Mutating a minibinder against a Xanthomonadaceae transcriptional regulator

The site on this transcriptional regulator from Xanthomonadaceae mixes two kinds of chemistry. Prolines, a leucine, an isoleucine and a phenylalanine offer nonpolar surface, while arginines and acidic residues lie close by. A binder has to cover the first group without leaving charges from the second buried and unpaired.

Target sequence: MSAISRAIDKFPGGQAALARELNVRPQAVSQWLARVKDPQGKRGRPIPPRLALLIESLTGVSRHDLRPDIFGEASAATGQAV

Starting minibinder, 74 residues: MDELEAIIREAFRGPLRRNPPIRRDPEFRARMRRAYRESQRRYRRALAAGDPAAAQRIEDRYLDLVEKFLFGDD

Backbone model:
Amino acid sequence: MSAISRAIDKFPGGQAALARELNVRPQAVSQWLARVKDPQGKRGRPIPPRLALLIESLTGVSRHDLRPDIFGEASAATGQAV
Amino acid sequence: MDELEAIIREAFRGPLRRNPPIRRDPEFRARMRRAYRESQRRYRRALAAGDPAAAQRIEDRYLDLVEKFLFGDD
Repeated sequence: MSAISRAIDKFPGGQAALARELNVRPQAVSQWLARVKDPQGKRGRPIPPRLALLIESLTGVSRHDLRPDIFGEASAATGQAV
Repeated sequence: MDELEAIIREAFRGPLRRNPPIRRDPEFRARMRRAYRESQRRYRRALAAGDPAAAQRIEDRYLDLVEKFLFGDD
């Protein structure tokens, strides 16, 4: 299950409620779901980096899972450096 | 000549797209991982110095740089 799908599942009221909280149209969330299924294609839209942080704050789904290309993949070793 | 900006600029070198793909290429991923680690290091250092406002500015700077290169210059 994709990170954006997990975020939707964790947010009360689902996709429509999440879109309202993020101040985006429900179609924006549908576009994020579509891009995950076809990351190299022309369909959908990638999650904007700033919205990935807001989604993390709202749902607990990590920015590293939402946009690993921008924030890096979660790594136990690098996340523990002082 | 900020090192963080240089790393991000190099990661985004090449043709830009209006609807960019989620990049899988290892070189891009490695550069972005390095850039974010540096941003996080600066962030943690600011918090350790008792300056959460500076830490927030560091996070905002990373997002500003990434969005600049994703969406192009203003």

Nothing was measured in the laboratory, and every structure and outcome here was computed by a prediction model.

The starting binder met the target with a loop and with its second and third helices. At each step, a script placed mutations in the parent sequence, meaning the best design up to that point, and the variant was compared with that parent. All mutations are in the binder.

Step 1 combined p.Tyr36Trp and p.Leu63Ala, and the variant ranked far lower. In the parent, binder Tyr36 hydrogen-bonded to target Arg63 and lay against target His64 and Phe71, while binder Leu63 touched target Pro49, Arg50, Leu53 and Phe71. The variant could not be placed reliably. Losing the hydroxyl or shrinking the leucine could each have been responsible.

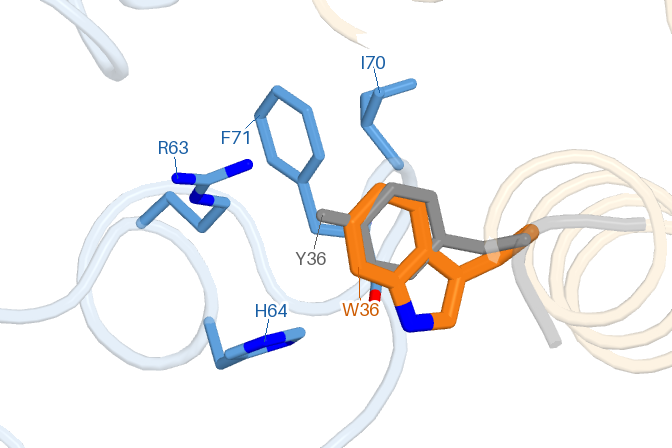
The p.Tyr36Trp mutation near target Arg63, His64, Ile70 and Phe71, with the old side chain gray, the new one orange and target residues blue. In every panel, a dashed line is a polar contact in that particular model; the text counts only contacts that most of the models share.

Step 2 made p.Asn19Ser, p.Tyr36Trp and p.Leu70Phe. Predicted affinity was far lower, again with no dependable model of the complex. Binder Asn19 had hydrogen-bonded to target Arg35 and the Gly44 backbone, and binder Leu70 had touched target Pro49. The tryptophan, shared with step 1, was a suspect but had not been tested alone.

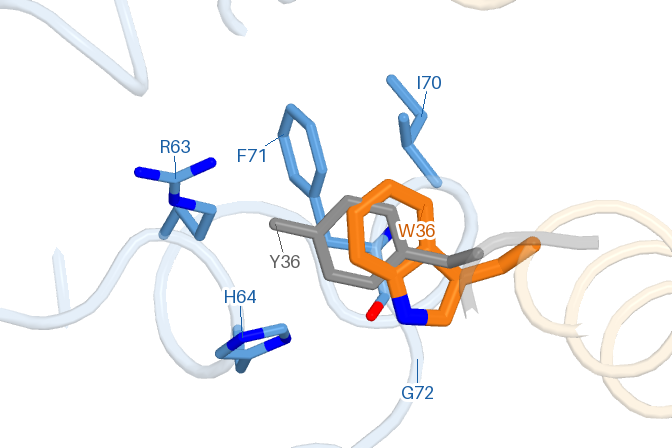
The p.Tyr36Trp mutation beside target Arg63, His64, Ile70 and Phe71.

In step 3, p.Pro15Ala, p.Pro52Glu and p.Leu70Glu left the ranking about level. Positions 15 and 52 lay outside the interface. Binder Glu70 traded contact with target Pro49 for a salt bridge to target Arg67, but also approached the like charge of target Asp69. Binder Asp60 paired with target Arg50, while the binder's loop lost its hydrogen bonds to target Arg35 and Gly44. Gains and losses may have cancelled, and the parent was retained.

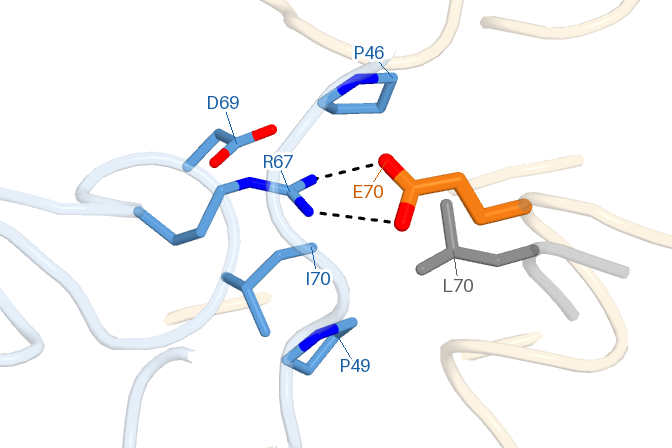
The p.Leu70Glu mutation among target Pro49, Arg67, Asp69 and Ile70.

Step 4 paired p.Arg23Ser with p.Met32Ala and was inferior by the score. Binder Ser23 sat against target Asp69, which the arginine had only grazed. Binder Met32 had covered target Ile70, whereas alanine met Asp69 instead, and the binder moved on the target. A methyl group probably could not replace the long nonpolar side chain.

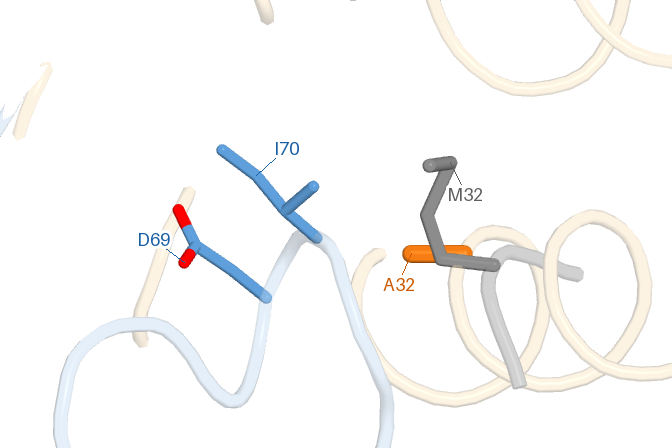
The p.Met32Ala mutation with target Asp69 and Ile70.

With p.Arg29Gln and p.Ile58Val, step 5 ranked lower. Binder Arg29 had rested against target Asp69 and formed a salt bridge with target Glu73, and neutral glutamine kept neither contact. Position 58 was away from the target throughout, so the lost positive charge was the likelier cause.

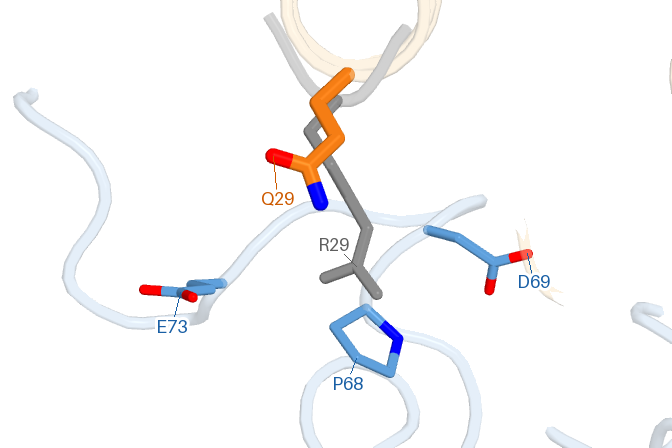
The p.Arg29Gln mutation near target Pro68, Asp69 and Glu73.

Step 6 introduced p.Pro20Thr, p.Tyr36Leu and p.Glu67Asp, and predicted affinity fell steeply. No trustworthy arrangement emerged. Leucine lacked the ring and hydroxyl that binder Tyr36 had offered target Phe71 and Arg63. Aspartate shortened the side chain that had paired with target Arg50, and binder Pro20 had made a backbone hydrogen bond to target Arg35. These effects could not be separated.

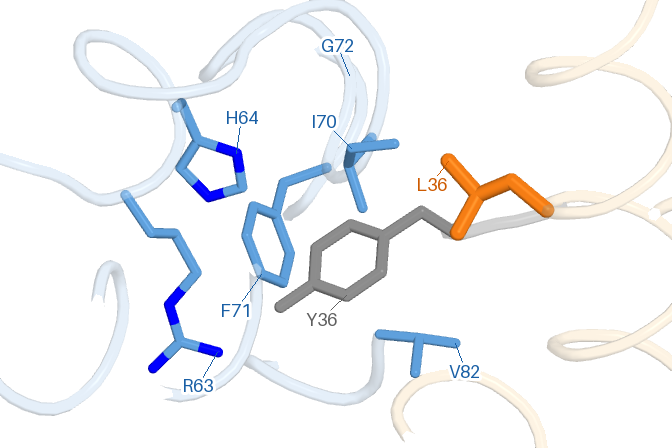
The p.Tyr36Leu mutation beside target Arg63, His64, Ile70 and Phe71.

Step 7 joined p.Arg23Ser to p.Tyr62Phe and ranked higher. Binder Tyr62 had hydrogen-bonded to the backbone of target Ile70 and touched target Phe71; phenylalanine gave up that bond and lay against both residues, suggesting that a plain ring suited this nonpolar spot. Binder Ser23 again met target Asp69, and binder Phe28 reached target Ile70. The loop exchanged its bonds to target Arg35 and Gly44 for bonds from binder Arg24 to the backbone of target Asp38 and Pro39. Neither mutation was isolated, and both entered the new parent sequence.

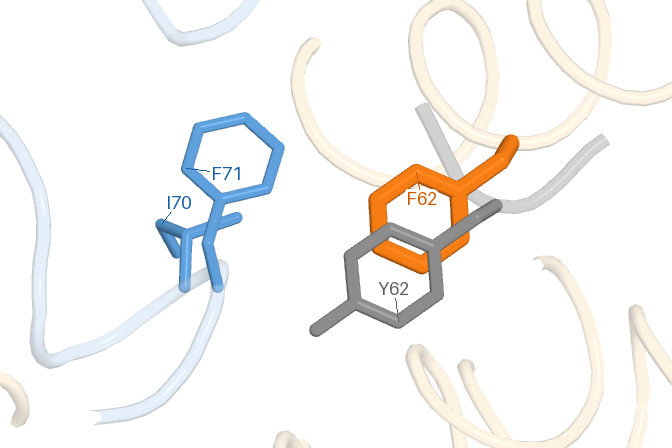
The p.Tyr62Phe mutation with target Ile70 and Phe71.

Step 8, p.Met32Ala with p.Ser39Met, was far inferior by the score. Position 39 made no lasting contact before or after. Binder Ala32 again left target Ile70 for Asp69, the binder was displaced, and its Phe28 also lost Ile70. This strengthened the inference that the methionine helped hold the second helix in place.

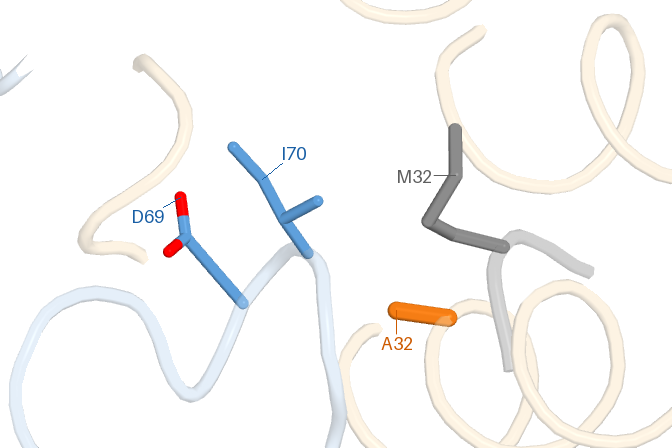
The p.Met32Ala mutation beside target Asp69 and Ile70.

Step 9 carried p.Phe28Arg, p.Arg29Tyr and p.Tyr36His. It ranked far lower, and its placement was uncertain. The mutations put a charge where binder Phe28 had touched target Asp69 and Ile70, removed the partner of target Glu73, and shortened the side chain that had reached target Arg63. Any of these might have unseated the helix.

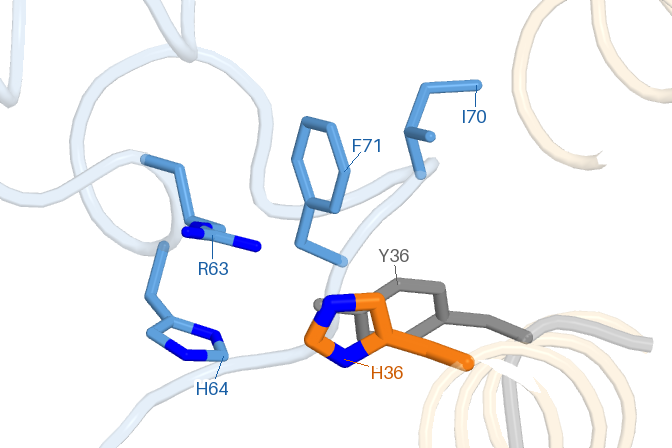
The p.Tyr36His mutation near target Arg63, His64, Ile70 and Phe71.

For p.Pro21Leu, p.Arg29Glu and p.Leu63Phe in step 10, predicted affinity was much lower. Binder Glu29 faced target Glu73, turning an attraction into a likely repulsion. Binder Phe63 kept the leucine's neighbors, though its bulk may have contributed to the binder's change of position. Binder Leu21 met target Pro46, where proline had skimmed target Gln40 and Gly41, and binder Arg24 lost its hydrogen bonds.

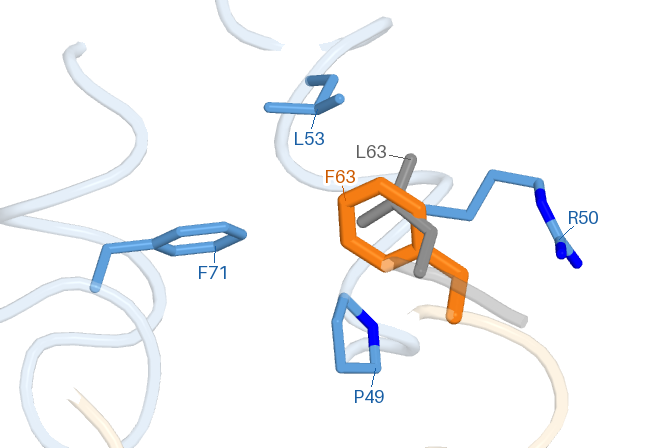
The p.Leu63Phe mutation among target Pro49, Arg50, Leu53 and Phe71.

Step 11 brought together p.Ala30Arg, p.Met32Ala and p.Leu70Glu, and ranked far lower. Position 30 stayed clear of the target. Binder Glu70 bridged to target Arg67 near Asp69, as in step 3, while binder Ala32 hardly reached target Ile70. Since the glutamate had appeared in a neutral variant, suspicion fell mainly on the missing methionine.

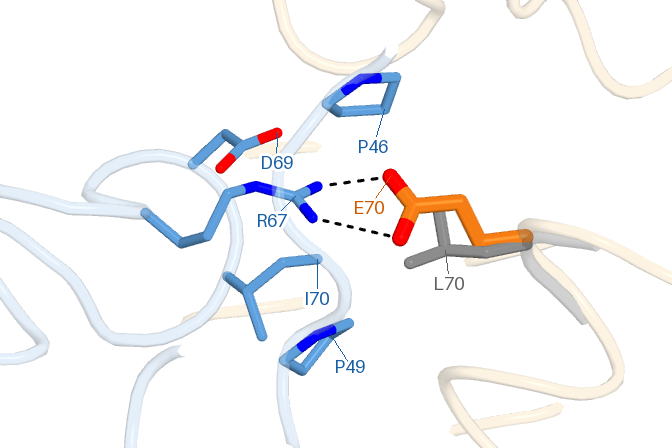
The p.Leu70Glu mutation near target Pro49, Arg67, Asp69 and Ile70.

Step 12 made p.Arg29Gln, p.Asp64Gln and p.Glu67Lys. The variant was far inferior by the score and yielded no credible complex. It removed the charges that had paired binder Arg29 with target Glu73 and binder Asp64 with target Arg50. Lysine also brought positive charge to where binder Glu67 had touched target Pro49 and hydrogen-bonded to the Arg50 backbone, probably a poor electrostatic match.

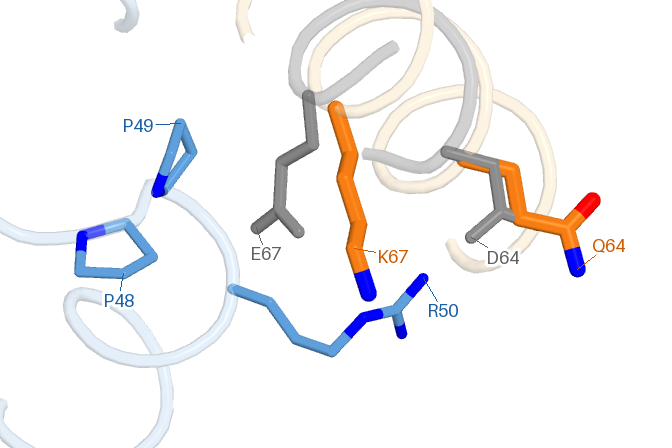
The p.Glu67Lys and p.Asp64Gln mutations, laid onto the parent's pose, with target Pro48, Pro49 and Arg50.

In step 13, p.Ile22Leu and p.Val66Ala lowered predicted affinity sharply. Position 22 had no persistent contact in this parent or in the variant. Binder Val66 had lain against target Ile70, whereas alanine merely brushed target Pro49. Binder Glu59 also left target Leu53, and binder Phe71 left Pro49, so the smaller side chain may have loosened the packing along the third helix.

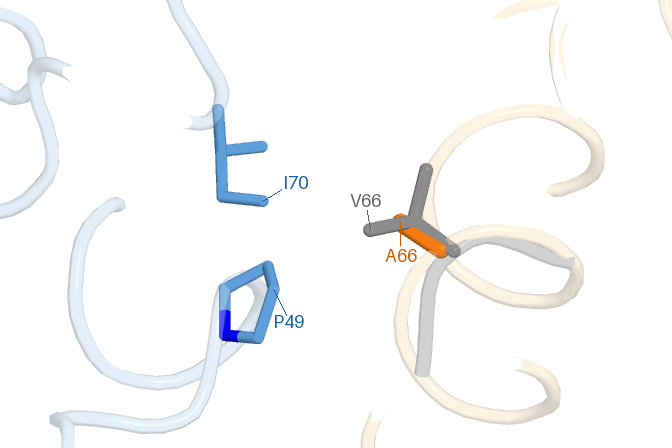
The p.Val66Ala mutation with target Pro49 and Ile70.

Step 14 combined p.Phe28Tyr, p.Phe62Leu and p.Phe71Met and ranked far lower, with no reliable binding position. Binder Phe28 and Phe62 had both covered target Ile70, and binder Phe71 had rested on target Pro48 and Pro49. Aromatic rings often stack well against proline, but the cost of losing this one could not be singled out.

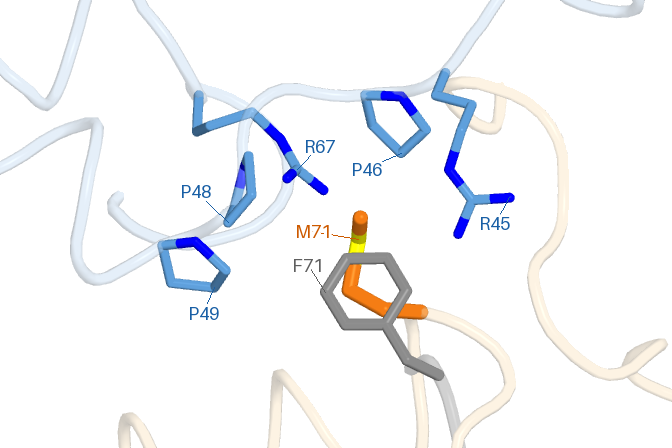
The p.Phe71Met mutation near target Arg45, Pro46, Pro48 and Pro49.

Step 15, p.Phe62Leu with p.Leu70Val, also ranked far lower. Binder Leu62 did not maintain the ring's contacts with target Ile70 and Phe71. Binder Val70 left target Pro49 and only grazed Ile70. The binder changed position, losing the salt bridge from its Asp60 to target Arg50. The smaller side chains apparently failed to fill the interface.

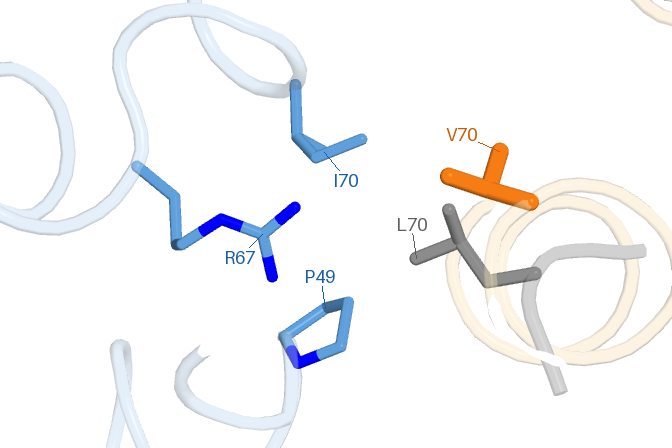
The p.Leu70Val mutation among target Pro49, Arg67 and Ile70.

Predicted affinity was lower for step 16, which made p.Arg24Met and p.Gln40Thr. Binder Met24 touched target Pro39 but could not reproduce the arginine's hydrogen bonds to the backbone of target Asp38 and Pro39. Binder Thr40 gained contact with target Val82, which seemingly did not compensate.

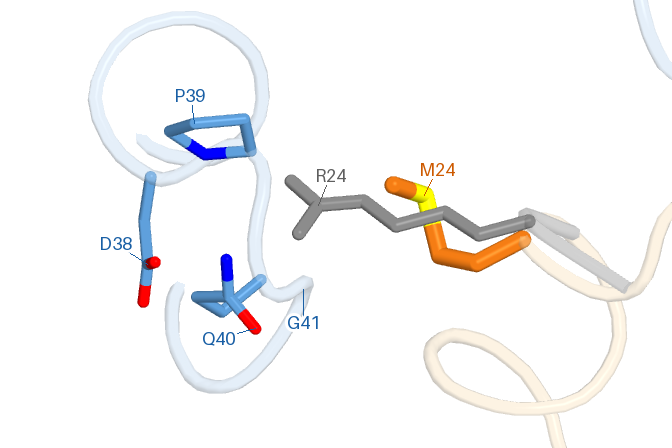
The p.Arg24Met mutation beside target Asp38, Pro39, Gln40 and Gly41.

Step 17 introduced p.Arg24Gln, p.Leu70Glu and p.Gly72Pro, and was far superior by the score. Binder Gln24 kept the hydrogen bond to the backbone of target Pro39, and binder Glu70 paired with target Arg67 despite nearby Asp69. Binder Pro21 settled against target Gln40, and binder Val66 gained target Pro49 as binder Phe71 left it. Binder Pro72 made no lasting contact but may have stiffened the tail. The Glu70 salt bridge had also formed in steps 3 and 11 without an improvement, so the contacts did not fully explain the gain. All three mutations passed into the parent sequence.

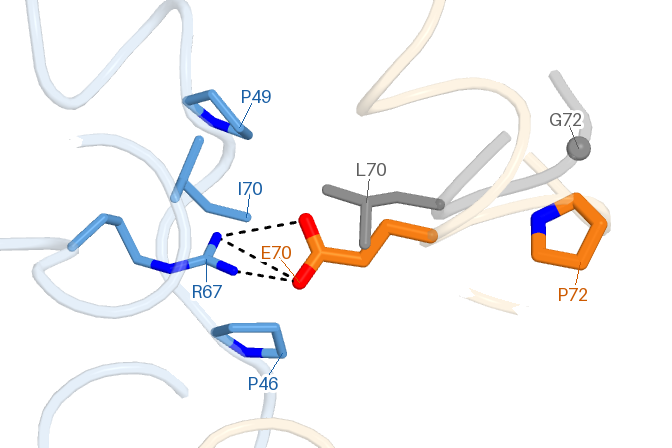
The p.Leu70Glu and p.Gly72Pro mutations with target Pro46, Pro49, Arg67 and Ile70.

With p.Tyr36Trp, p.Val66Met and p.Asp74Trp, step 18 ranked far lower. Binder Trp36 touched target Arg63, His64 and Phe71 but lacked the tyrosine's hydrogen bond. Binder Met66 kept the valine's partners, while binder Trp74 lost the aspartate's salt bridge to target Arg45. Binder Leu63 also parted from target Phe71. Lost polar bonds and crowding were both plausible causes.

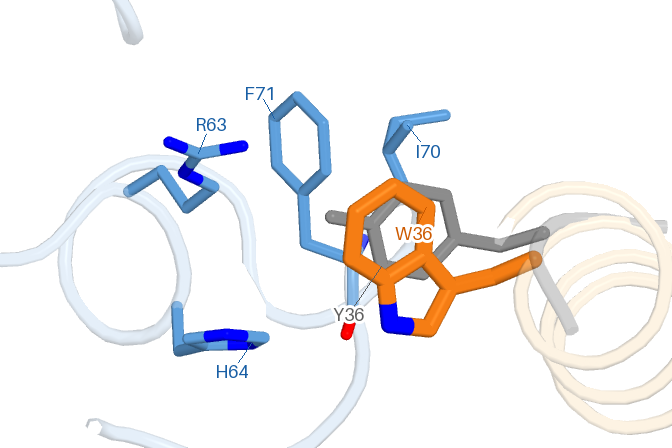
The p.Tyr36Trp mutation among target Arg63, His64, Ile70 and Phe71.

Step 19 paired p.Ser23Lys with p.Glu59Trp and was inferior by the score. Binder Lys23 scarcely met target Asp69, despite their opposite charges. Binder Trp59 kept target Leu53 and added target Phe71 and Val82, but the hydrogen bonds from binder Tyr36 to target Arg63 and from binder Gln24 to target Pro39 disappeared. The added nonpolar contact appeared not to repay those losses.

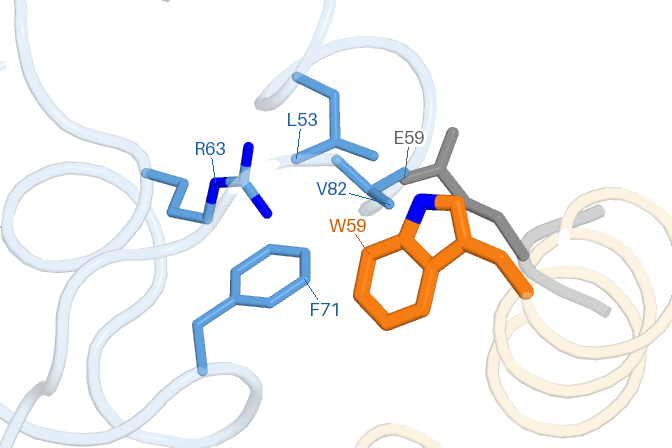
The p.Glu59Trp mutation near target Leu53, Arg63, Phe71 and Val82.

The best design was the step 17 variant, carrying p.Arg23Ser, p.Arg24Gln, p.Tyr62Phe, p.Leu70Glu and p.Gly72Pro. It ranked far higher than the start, and its interface was predicted with confidence.

Final sequence: MDELEAIIREAFRGPLRRNPPISQDPEFRARMRRAYRESQRRYRRALAAGDPAAAQRIEDRFLDLVEKFEFPDD

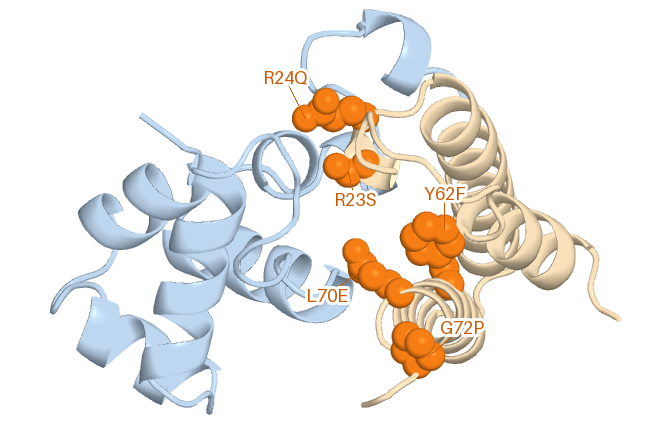
The final complex, with the target pale blue, the binder pale orange and the side chains that differ from the start shown as orange spheres.

Because mutations always came in groups, the preferences at single positions remained inferences. The predictions favored a closely fitted nonpolar center, with binder Phe28, Met32, Phe62 and Val66 around target Ile70, and binder Leu63 against target Pro49, Leu53 and Phe71. At its edge they favored binder Tyr36, which offered a ring to target Phe71 and a hydrogen bond to target Arg63, and binder Phe71 over target Pro46 and Pro48.

Around that center, the predictions favored complementary charges: binder Arg29 for target Glu73, Asp60 and Asp64 for target Arg50, Asp74 for target Arg45 and, in the right company, Glu70 for target Arg67. In the loop they favored a small residue at binder position 23 and a hydrogen-bond donor at 24. They argued against shrinking binder Met32, Phe62, Leu63 or Val66, adding bulk at 63 or 66, replacing Tyr36, and removing or reversing the charges facing target Glu73 and Arg50.